Designing a minibinder for a DUF596 domain-containing protein

An aspartate sits on a helix at this site, with acidic neighbours and hydrophobic side chains nearby. The target is a DUF596 domain-containing protein from Roseateles sp., and the binder has 90 residues. All structures and binding changes here are computed, not measured.

Target sequence: MKQERYEWIRDSSEGMELDAVWDYVMEDACTFEDRKALFLHVLERLLREGNIKLIHMDTDIPMRGTVKEQIQQFSDAFPKTMDEMDLGEGNGIGLWFLTEQCPGGSAWQVPPLTGDQLPE

Starting binder: GWEKHKEVLKELESEEVEIEAREAPWGLKVTIRIKGLSELPIEERFRKIREAAEKVKKELEEVAPPSIKPSLLIVVEKKKNPVAVIVLEQ

In silico complex, binder last:
Amino acid sequence: MKQERYEWIRDSSEGMELDAVWDYVMEDACTFEDRKALFLHVLERLLREGNIKLIHMDTDIPMRGTVKEQIQQFSDAFPKTMDEMDLGEGNGIGLWFLTEQCPGGSAWQVPPLTGDQLPE
Amino acid sequence: GWEKHKEVLKELESEEVEIEAREAPWGLKVTIRIKGLSELPIEERFRKIREAAEKVKKELEEVAPPSIKPSLLIVVEKKKNPVAVIVLEQ
């Protein structure tokens, strides 16, 4: 993904839920698997650059583990098909991110975390 | 654009009802949340969210071009609190 495209997605998603990132990578992917890969790539960058923390949405407690471990949790839980992602609606919207099956949600850090605040 | 839709949605917001409008490549996604649902029996949570969502959907139909019809979806967030999503596809 080009740096300018990543920056546009980051800025456009600020303060929003993770399904916004899913919506915004749609134009950059031809398949469900490509879209999943781009989503996880953007999610990883947002975490590593200190723009978000991932939290358990029922408790607001930060998800545990390194960035890599948290991305793996999302990958393991991720829908296998577009139909699972959009809960059978047929339009490819990220309804799954609003469900109990999603491991966590974004807590936007404004200004971004820096230095020793950054995750491992 | 979606300016008229966003103006209508802003007027429909209240202290209790949050409405988020998000432009996406495919159209407009409208998310409706109601505060305080977790204090209600599950059946009343669904009644309140559906009532609010149907009102919003009706208002959006009045500003949408005839070729764009809103569709309503009810999703359950964690702790069984429903959220309504209205989709306008162009």

Each variant is made from, and compared with, the baseline, the best design so far. Mutated residues belong to the binder, and the residues they contact belong to the target.

1. Binder Trp26, in a loop, rests against target Met26 and Ile93. What is the verdict on W26F? Result: predicted to be beneficial, and it becomes the baseline. Phe26 keeps Ile93 and exchanges Met26 for Asp23. The smaller ring may fit more easily between the target's helix and loop.

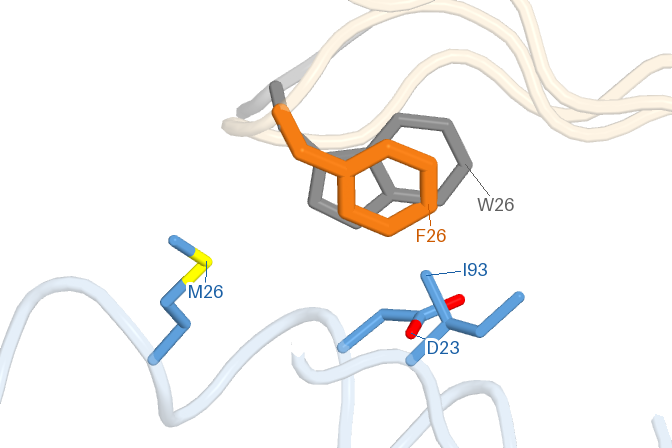
W26F beside target Asp23, Met26 and Ile93, with the old side chain gray, the new one orange and target residues blue. The close-ups each come from a single predicted structure, whose polar contacts are dashed; only those that persist from model to model count as bonds in the text.

2. Arg22, on strand 1, forms salt bridges with target Asp19 and Asp23 and lies against Met16, Ala20 and Tyr24. Val75, on strand 3, meets Leu98. Does R22N+V75Y compromise recognition of the target? Result: yes, predicted recognition suffers greatly. No reliable pose emerges. Asparagine lacks arginine's charge and reach, and tyrosine may crowd the interface; either could be responsible.

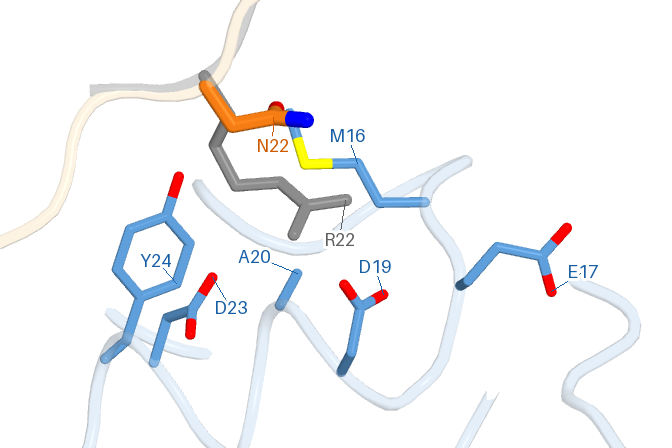
R22N near target Asp19 and Asp23, with the variant laid onto the earlier design's pose.

3. Glu77, on strand 3, grazes target Leu98, and binder Val87, on strand 4, grazes Ile93. How does E77F+V87L affect complex formation? Result: it is predicted to be strongly disfavoured. The model cannot place the binder confidently. Both side chains grow, so crowding is possible, but such faint original contacts explain little.

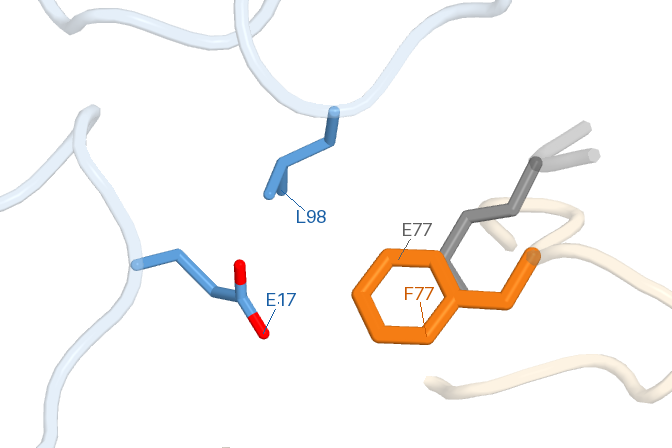
E77F with target Glu17 and Leu98.

4. Arg22 bridges the two target aspartates, while binder Glu89, on strand 4, brushes Asn91. What is the verdict on R22K+E89R? Result: predicted to be detrimental. The binding arrangement is uncertain. Lysine keeps the charge but lacks arginine's broad hydrogen-bonding group, which may matter, as may the charge reversal at 89.

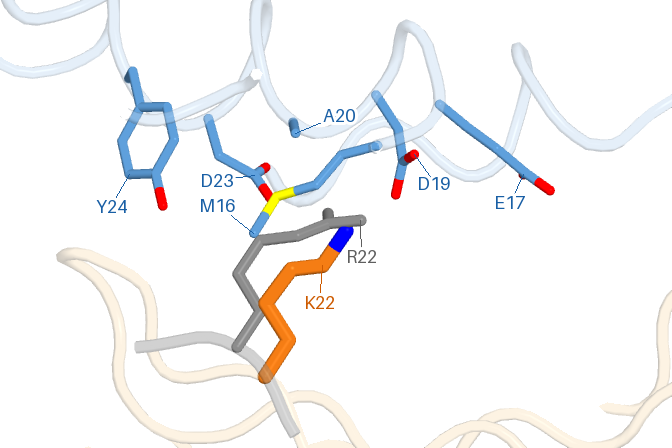
R22K beside target Asp19, Asp23 and Tyr24.

5. Arg33, on strand 2, only skims target Glu17 and Leu98, and loop residue Lys79 has no lasting contact. Does R33K+K79L compromise recognition? Result: no, predicted recognition improves, and both mutations join the baseline. Lys33 forms a salt bridge with Glu17, and Leu79 leans on Asp58. Binder Val75 gains Leu95, though Glu77 approaches the like-charged Glu17. Either mutation could supply the benefit.

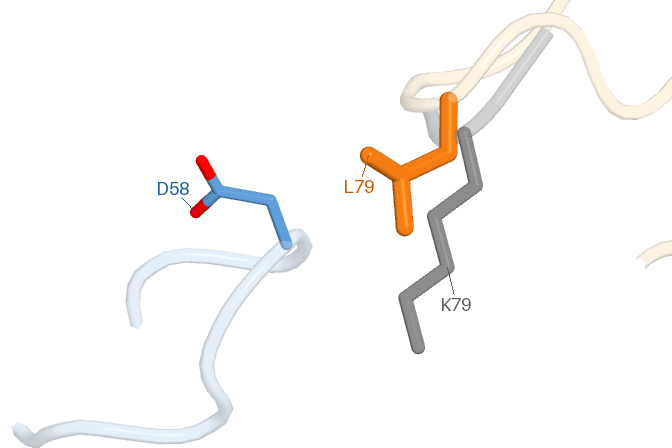
K79L with target Asp58.

6. Arg22 holds its salt bridges, and binder Glu89 now hydrogen-bonds to target Asn91. How does R22M+E89Y affect complex formation? Result: it is predicted to be disfavoured. Met22 still covers Met16, Ala20 and Tyr24 but cannot form salt bridges, and Tyr89 hardly reaches Asn91. Binder Ala24, Pro25 and Val87 also lose contacts. Packing seems a poor substitute for these polar interactions.

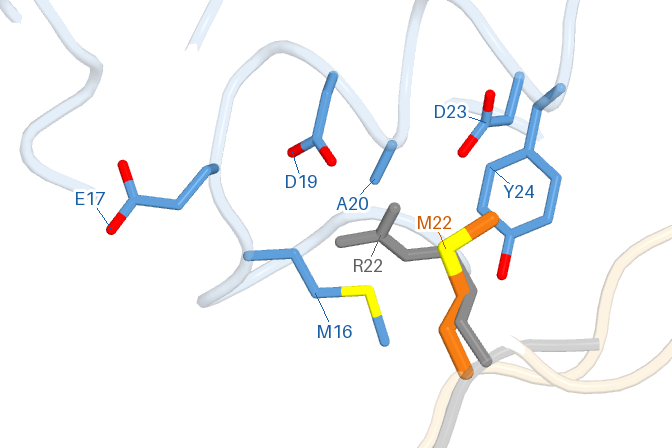
R22M beside target Met16, Asp19, Ala20, Asp23 and Tyr24.

7. On strand 3, Leu73 touches target Glu89, and Glu77 sits near the negative Glu17. What is the verdict on L73Y+E77D? Result: predicted to be highly beneficial, and both are carried forward. Tyr73 spreads across target Glu89, Ile93 and Leu95, while the shorter Asp77 is clear of Glu17. Binder Val76 and Lys78 gain hydrogen bonds to the Glu100 backbone. Broader hydrophobic cover and less repulsion may both contribute.

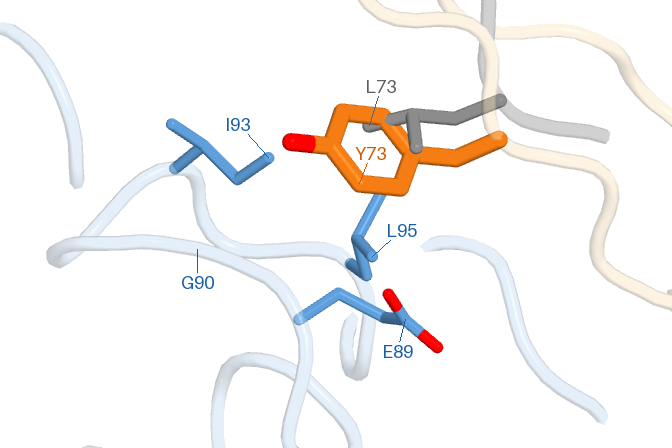
L73Y with target Glu89, Ile93 and Leu95.

8. Arg22 pairs with target Asp19 and Asp23. Loop residue Lys78 touches Asp58 and hydrogen-bonds to the backbone at Glu100 and Cys102. Does R22H+K78R compromise recognition? Result: yes, severely, the model predicts. His22 offers a hydrogen bond to Asp23 in place of the salt bridges. Arg78 loses the Cys102 bond, and Val76 loses its backbone bond. Both ends of the interface may be weakened.

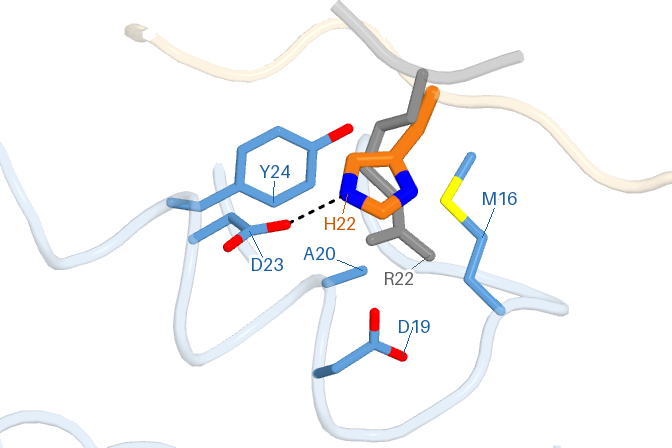
R22H beside target Asp19, Asp23 and Tyr24.

9. Binder Ala24 touches target Asp23, while Pro70 has no consistent partner; both lie in loops. How does A24P+P70V affect complex formation? Result: it is predicted to be disfavoured. Pro24 still touches Asp23 and Val70 gains nothing, so contacts do not explain the loss. Adding or removing a proline may alter loop shape.

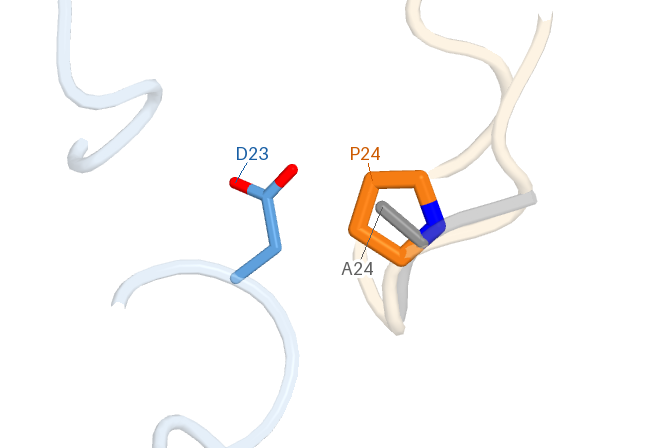
A24P with target Asp23.

10. On strand 1, Glu20 brushes target Met16, and Arg22 engages the aspartate pair. What is the verdict on E20L+R22H? Result: predicted to be detrimental. Leu20 only grazes Gly15 and Glu17. His22 hydrogen-bonds to Asp23 but gives up the salt bridges and Tyr24, a plausible cause of the decline.

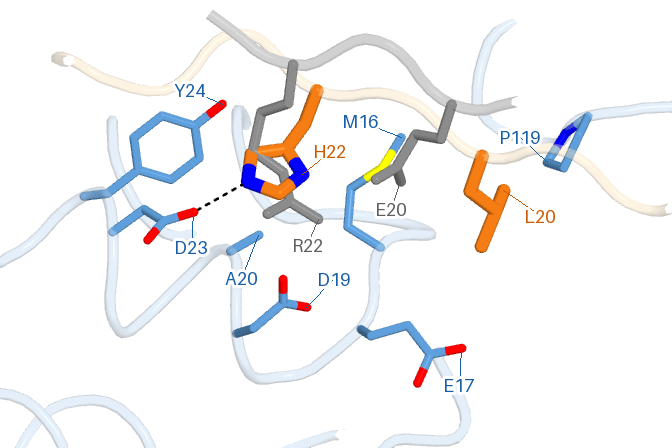
E20L+R22H near target Met16, Glu17, Asp19 and Asp23.

11. Arg22 faces target Asp19 and Asp23, while Asp77 lightly touches Leu98, Thr99 and Glu100. Does R22E+D77Q compromise recognition? Result: yes, predicted recognition falls sharply. No trustworthy pose is found. Glutamate would put negative charge beside two aspartates, making repulsion likely, though Gln77 is not tested separately.

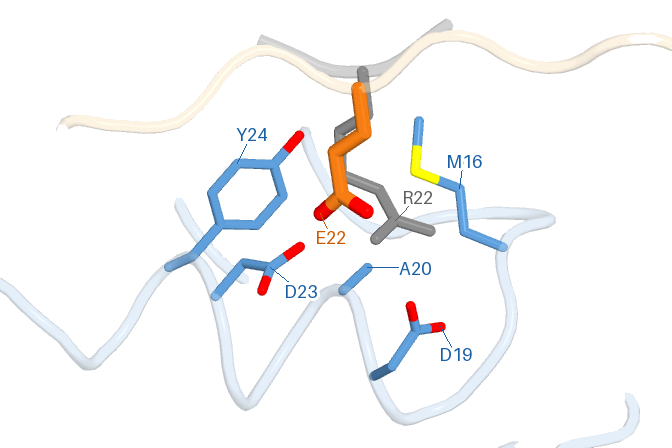
R22E near target Asp19 and Asp23, with the variant laid onto the earlier design's pose.

12. Loop residue Pro25 lies against target Asp23, Met26 and Glu27, and Phe26 against Asp23, Met26 and Ile93. How does P25Y+F26W affect complex formation? Result: it is predicted to be strongly disfavoured. The pose is unresolved. Tryptophan already fared less well than phenylalanine at 26, and tyrosine may add crowding while removing proline's rigidity.

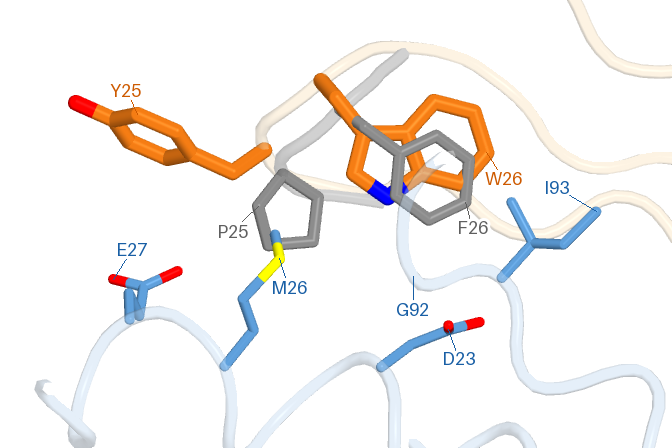
P25Y+F26W with target Asp23, Met26, Glu27 and Ile93.

13. Arg22 spans target Met16, Ala20 and Tyr24 and bridges both aspartates. What is the verdict on R22H alone? Result: predicted to be highly detrimental. His22 hydrogen-bonds to Asp23 but loses Tyr24 and the salt bridges. This mutation by itself is therefore costly, probably because histidine is short and mostly uncharged. Why the loss is milder alongside E20L is unclear.

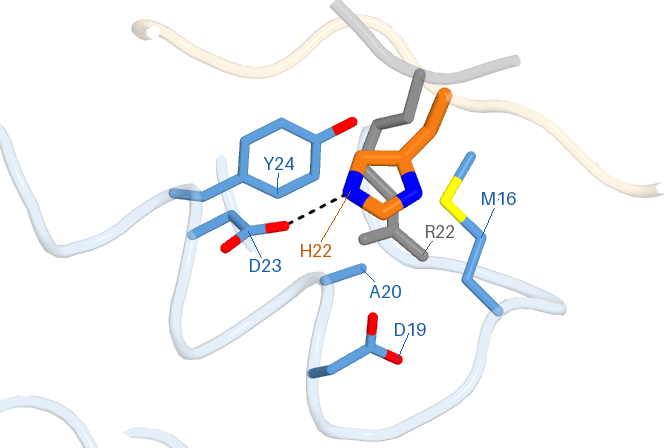
R22H with target Met16, Asp19, Ala20, Asp23 and Tyr24.

14. Binder Ala24 sits against target Asp23. Does A24P alone compromise recognition? Result: yes, predicted recognition declines. The contact survives, so the cause may lie in the backbone: a proline directly before Pro25 could restrict how the loop settles on the target helix.

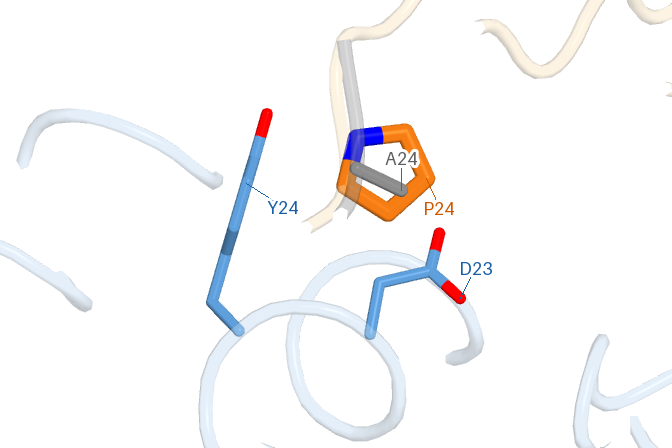
A24P beside target Asp23 and Tyr24.

15. Lys33 forms a salt bridge with target Glu17, and Val85, on strand 4, rests on Leu95. How does K33G+V85A affect complex formation? Result: it is predicted to be strongly disfavoured. The model settles on no dependable pose. Glycine removes the charge and may loosen the strand, while alanine offers Leu95 less hydrophobic surface; their shares are unknown.

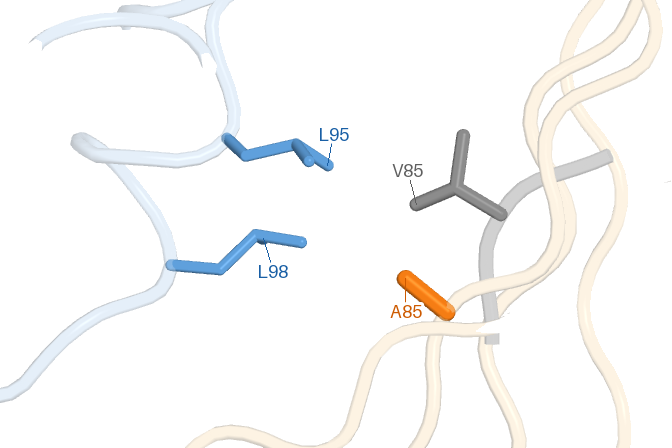
V85A with target Leu95 and Leu98.

16. Phe26 nestles among target Asp23, Met26 and Ile93, and Lys33 pairs with Glu17. What is the verdict on F26K+K33R? Result: predicted to be highly detrimental. Arg33 preserves the salt bridge. Lys26 keeps Met26 and hydrogen-bonds to the Asn91 backbone but leaves Asp23 and Ile93. The missing aromatic packing is the likelier cause, though it is not isolated.

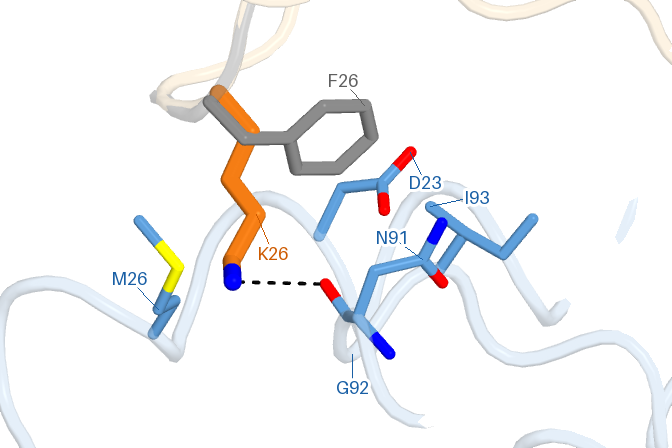
F26K with target Asp23, Met26, Asn91 and Ile93.

17. Lys78 touches target Asp58 and bonds to the backbone at Glu100 and Cys102, while binder Glu89 skims Asn91. Does K78H+E89L compromise recognition? Result: no, predicted recognition improves, and both enter the baseline. His78 lies against Met57, Asp58 and Glu100 and bonds to the backbone at Thr99 and Cys102, although Val76 loses its backbone bond. Leu89 remains peripheral. The ring may fit these loops well, but shedding a negative charge near an acidic target could also help.

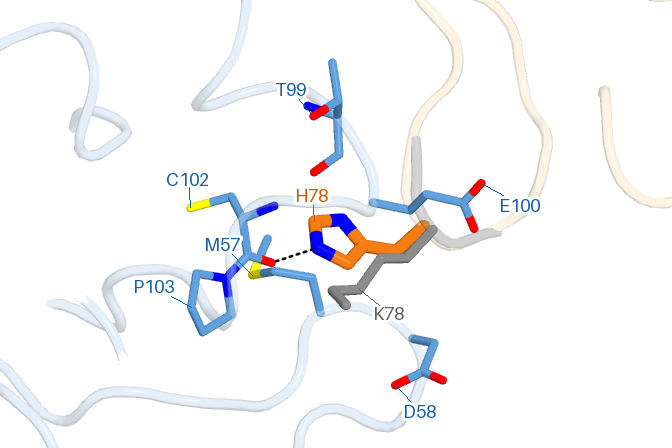
K78H with target Met57, Asp58, Thr99, Glu100 and Cys102.

18. Lys29, on strand 2, bridges target Asp19 and Asp23 and hydrogen-bonds to the Ile93 backbone. His78 sits between Met57 and Glu100. How does K29M+H78S affect complex formation? Result: it is predicted to be strongly disfavoured. No convincing pose appears. Methionine cannot replace lysine's polar bonds, and serine is probably too small to span the loops; either loss might suffice.

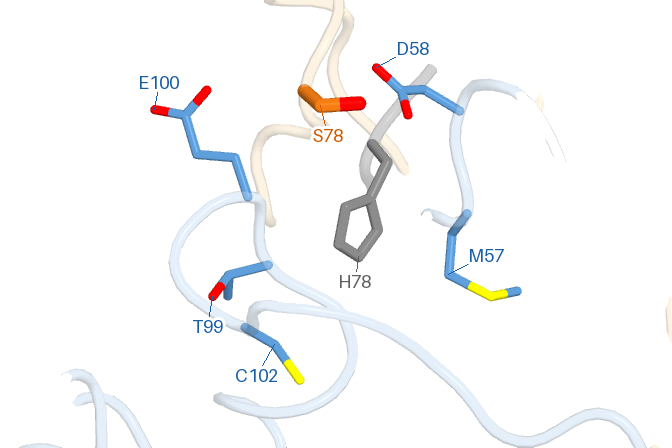
H78S with target Met57, Asp58, Thr99, Glu100 and Cys102.

19. Val76, on strand 3, grazes target Leu98, Thr99 and Glu100, and His78 bonds to the backbone at Thr99 and Cys102. What is the verdict on V76R+H78R? Result: predicted to be highly detrimental. Arg76 finds no stable partner, and Arg78 instead engages Glu17 and the Leu98 backbone. Binder Pro25, Phe26 and Val75 lose contacts, suggesting a shifted pose that the new salt bridge cannot offset.

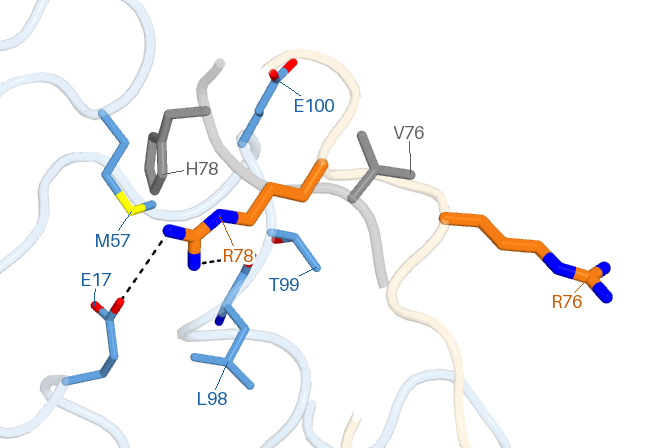
V76R+H78R near target Glu17, Met57, Leu98 and Glu100, with the old binder laid onto the new pose.

The best design overall is variant 17, carrying W26F+R33K+L73Y+E77D+K78H+K79L+E89L. Its modelled interface is confident, and it is predicted to bind far better than the starting design.

Final binder: GWEKHKEVLKELESEEVEIEAREAPFGLKVTIKIKGLSELPIEERFRKIREAAEKVKKELEEVAPPSIKPSLYIVVDHLKNPVAVIVLLQ

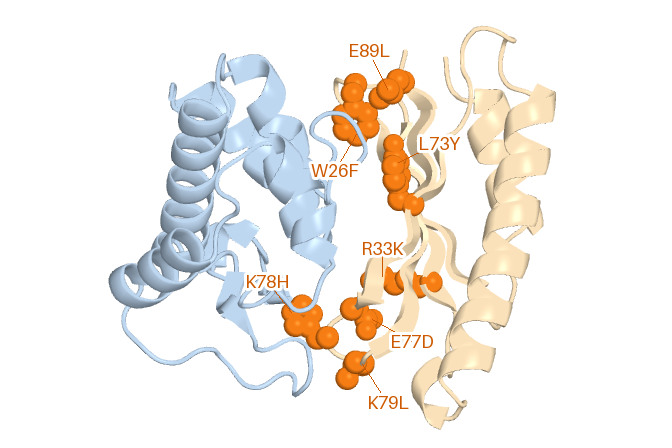
The whole final complex, with the target pale blue, the binder pale orange and side chains that differ from the start as orange spheres.

The predictions favour long, positive side chains facing the target's acidic residues: Arg22 and Lys29 at Asp19 and Asp23, Lys33 at Glu17, and Lys80 at Glu100. The evidence is firmest for Arg22, since every variant replacing it fares worse.

They also favour hydrophobic cover, with Phe26 on target Met26 and Ile93, and Tyr73, Val75, Val85 and Val87 over the patch formed by Ile93, Leu95 and Leu98. Near the target's Met57 and Cys102 loops, the preferred design has a short Asp77, a His78 that both packs and hydrogen-bonds, and Leu79, although each arrives with a partner mutation.

The predictions argue against neutral or acidic residues at 22, proline at 24 and tryptophan at 26. On the weaker evidence of paired mutations, they also discourage lysine at 22 or 26, bulky additions at 25 or 75 to 77, arginine or serine at 78, removing the charge at 29 or 33, and shrinking Val85.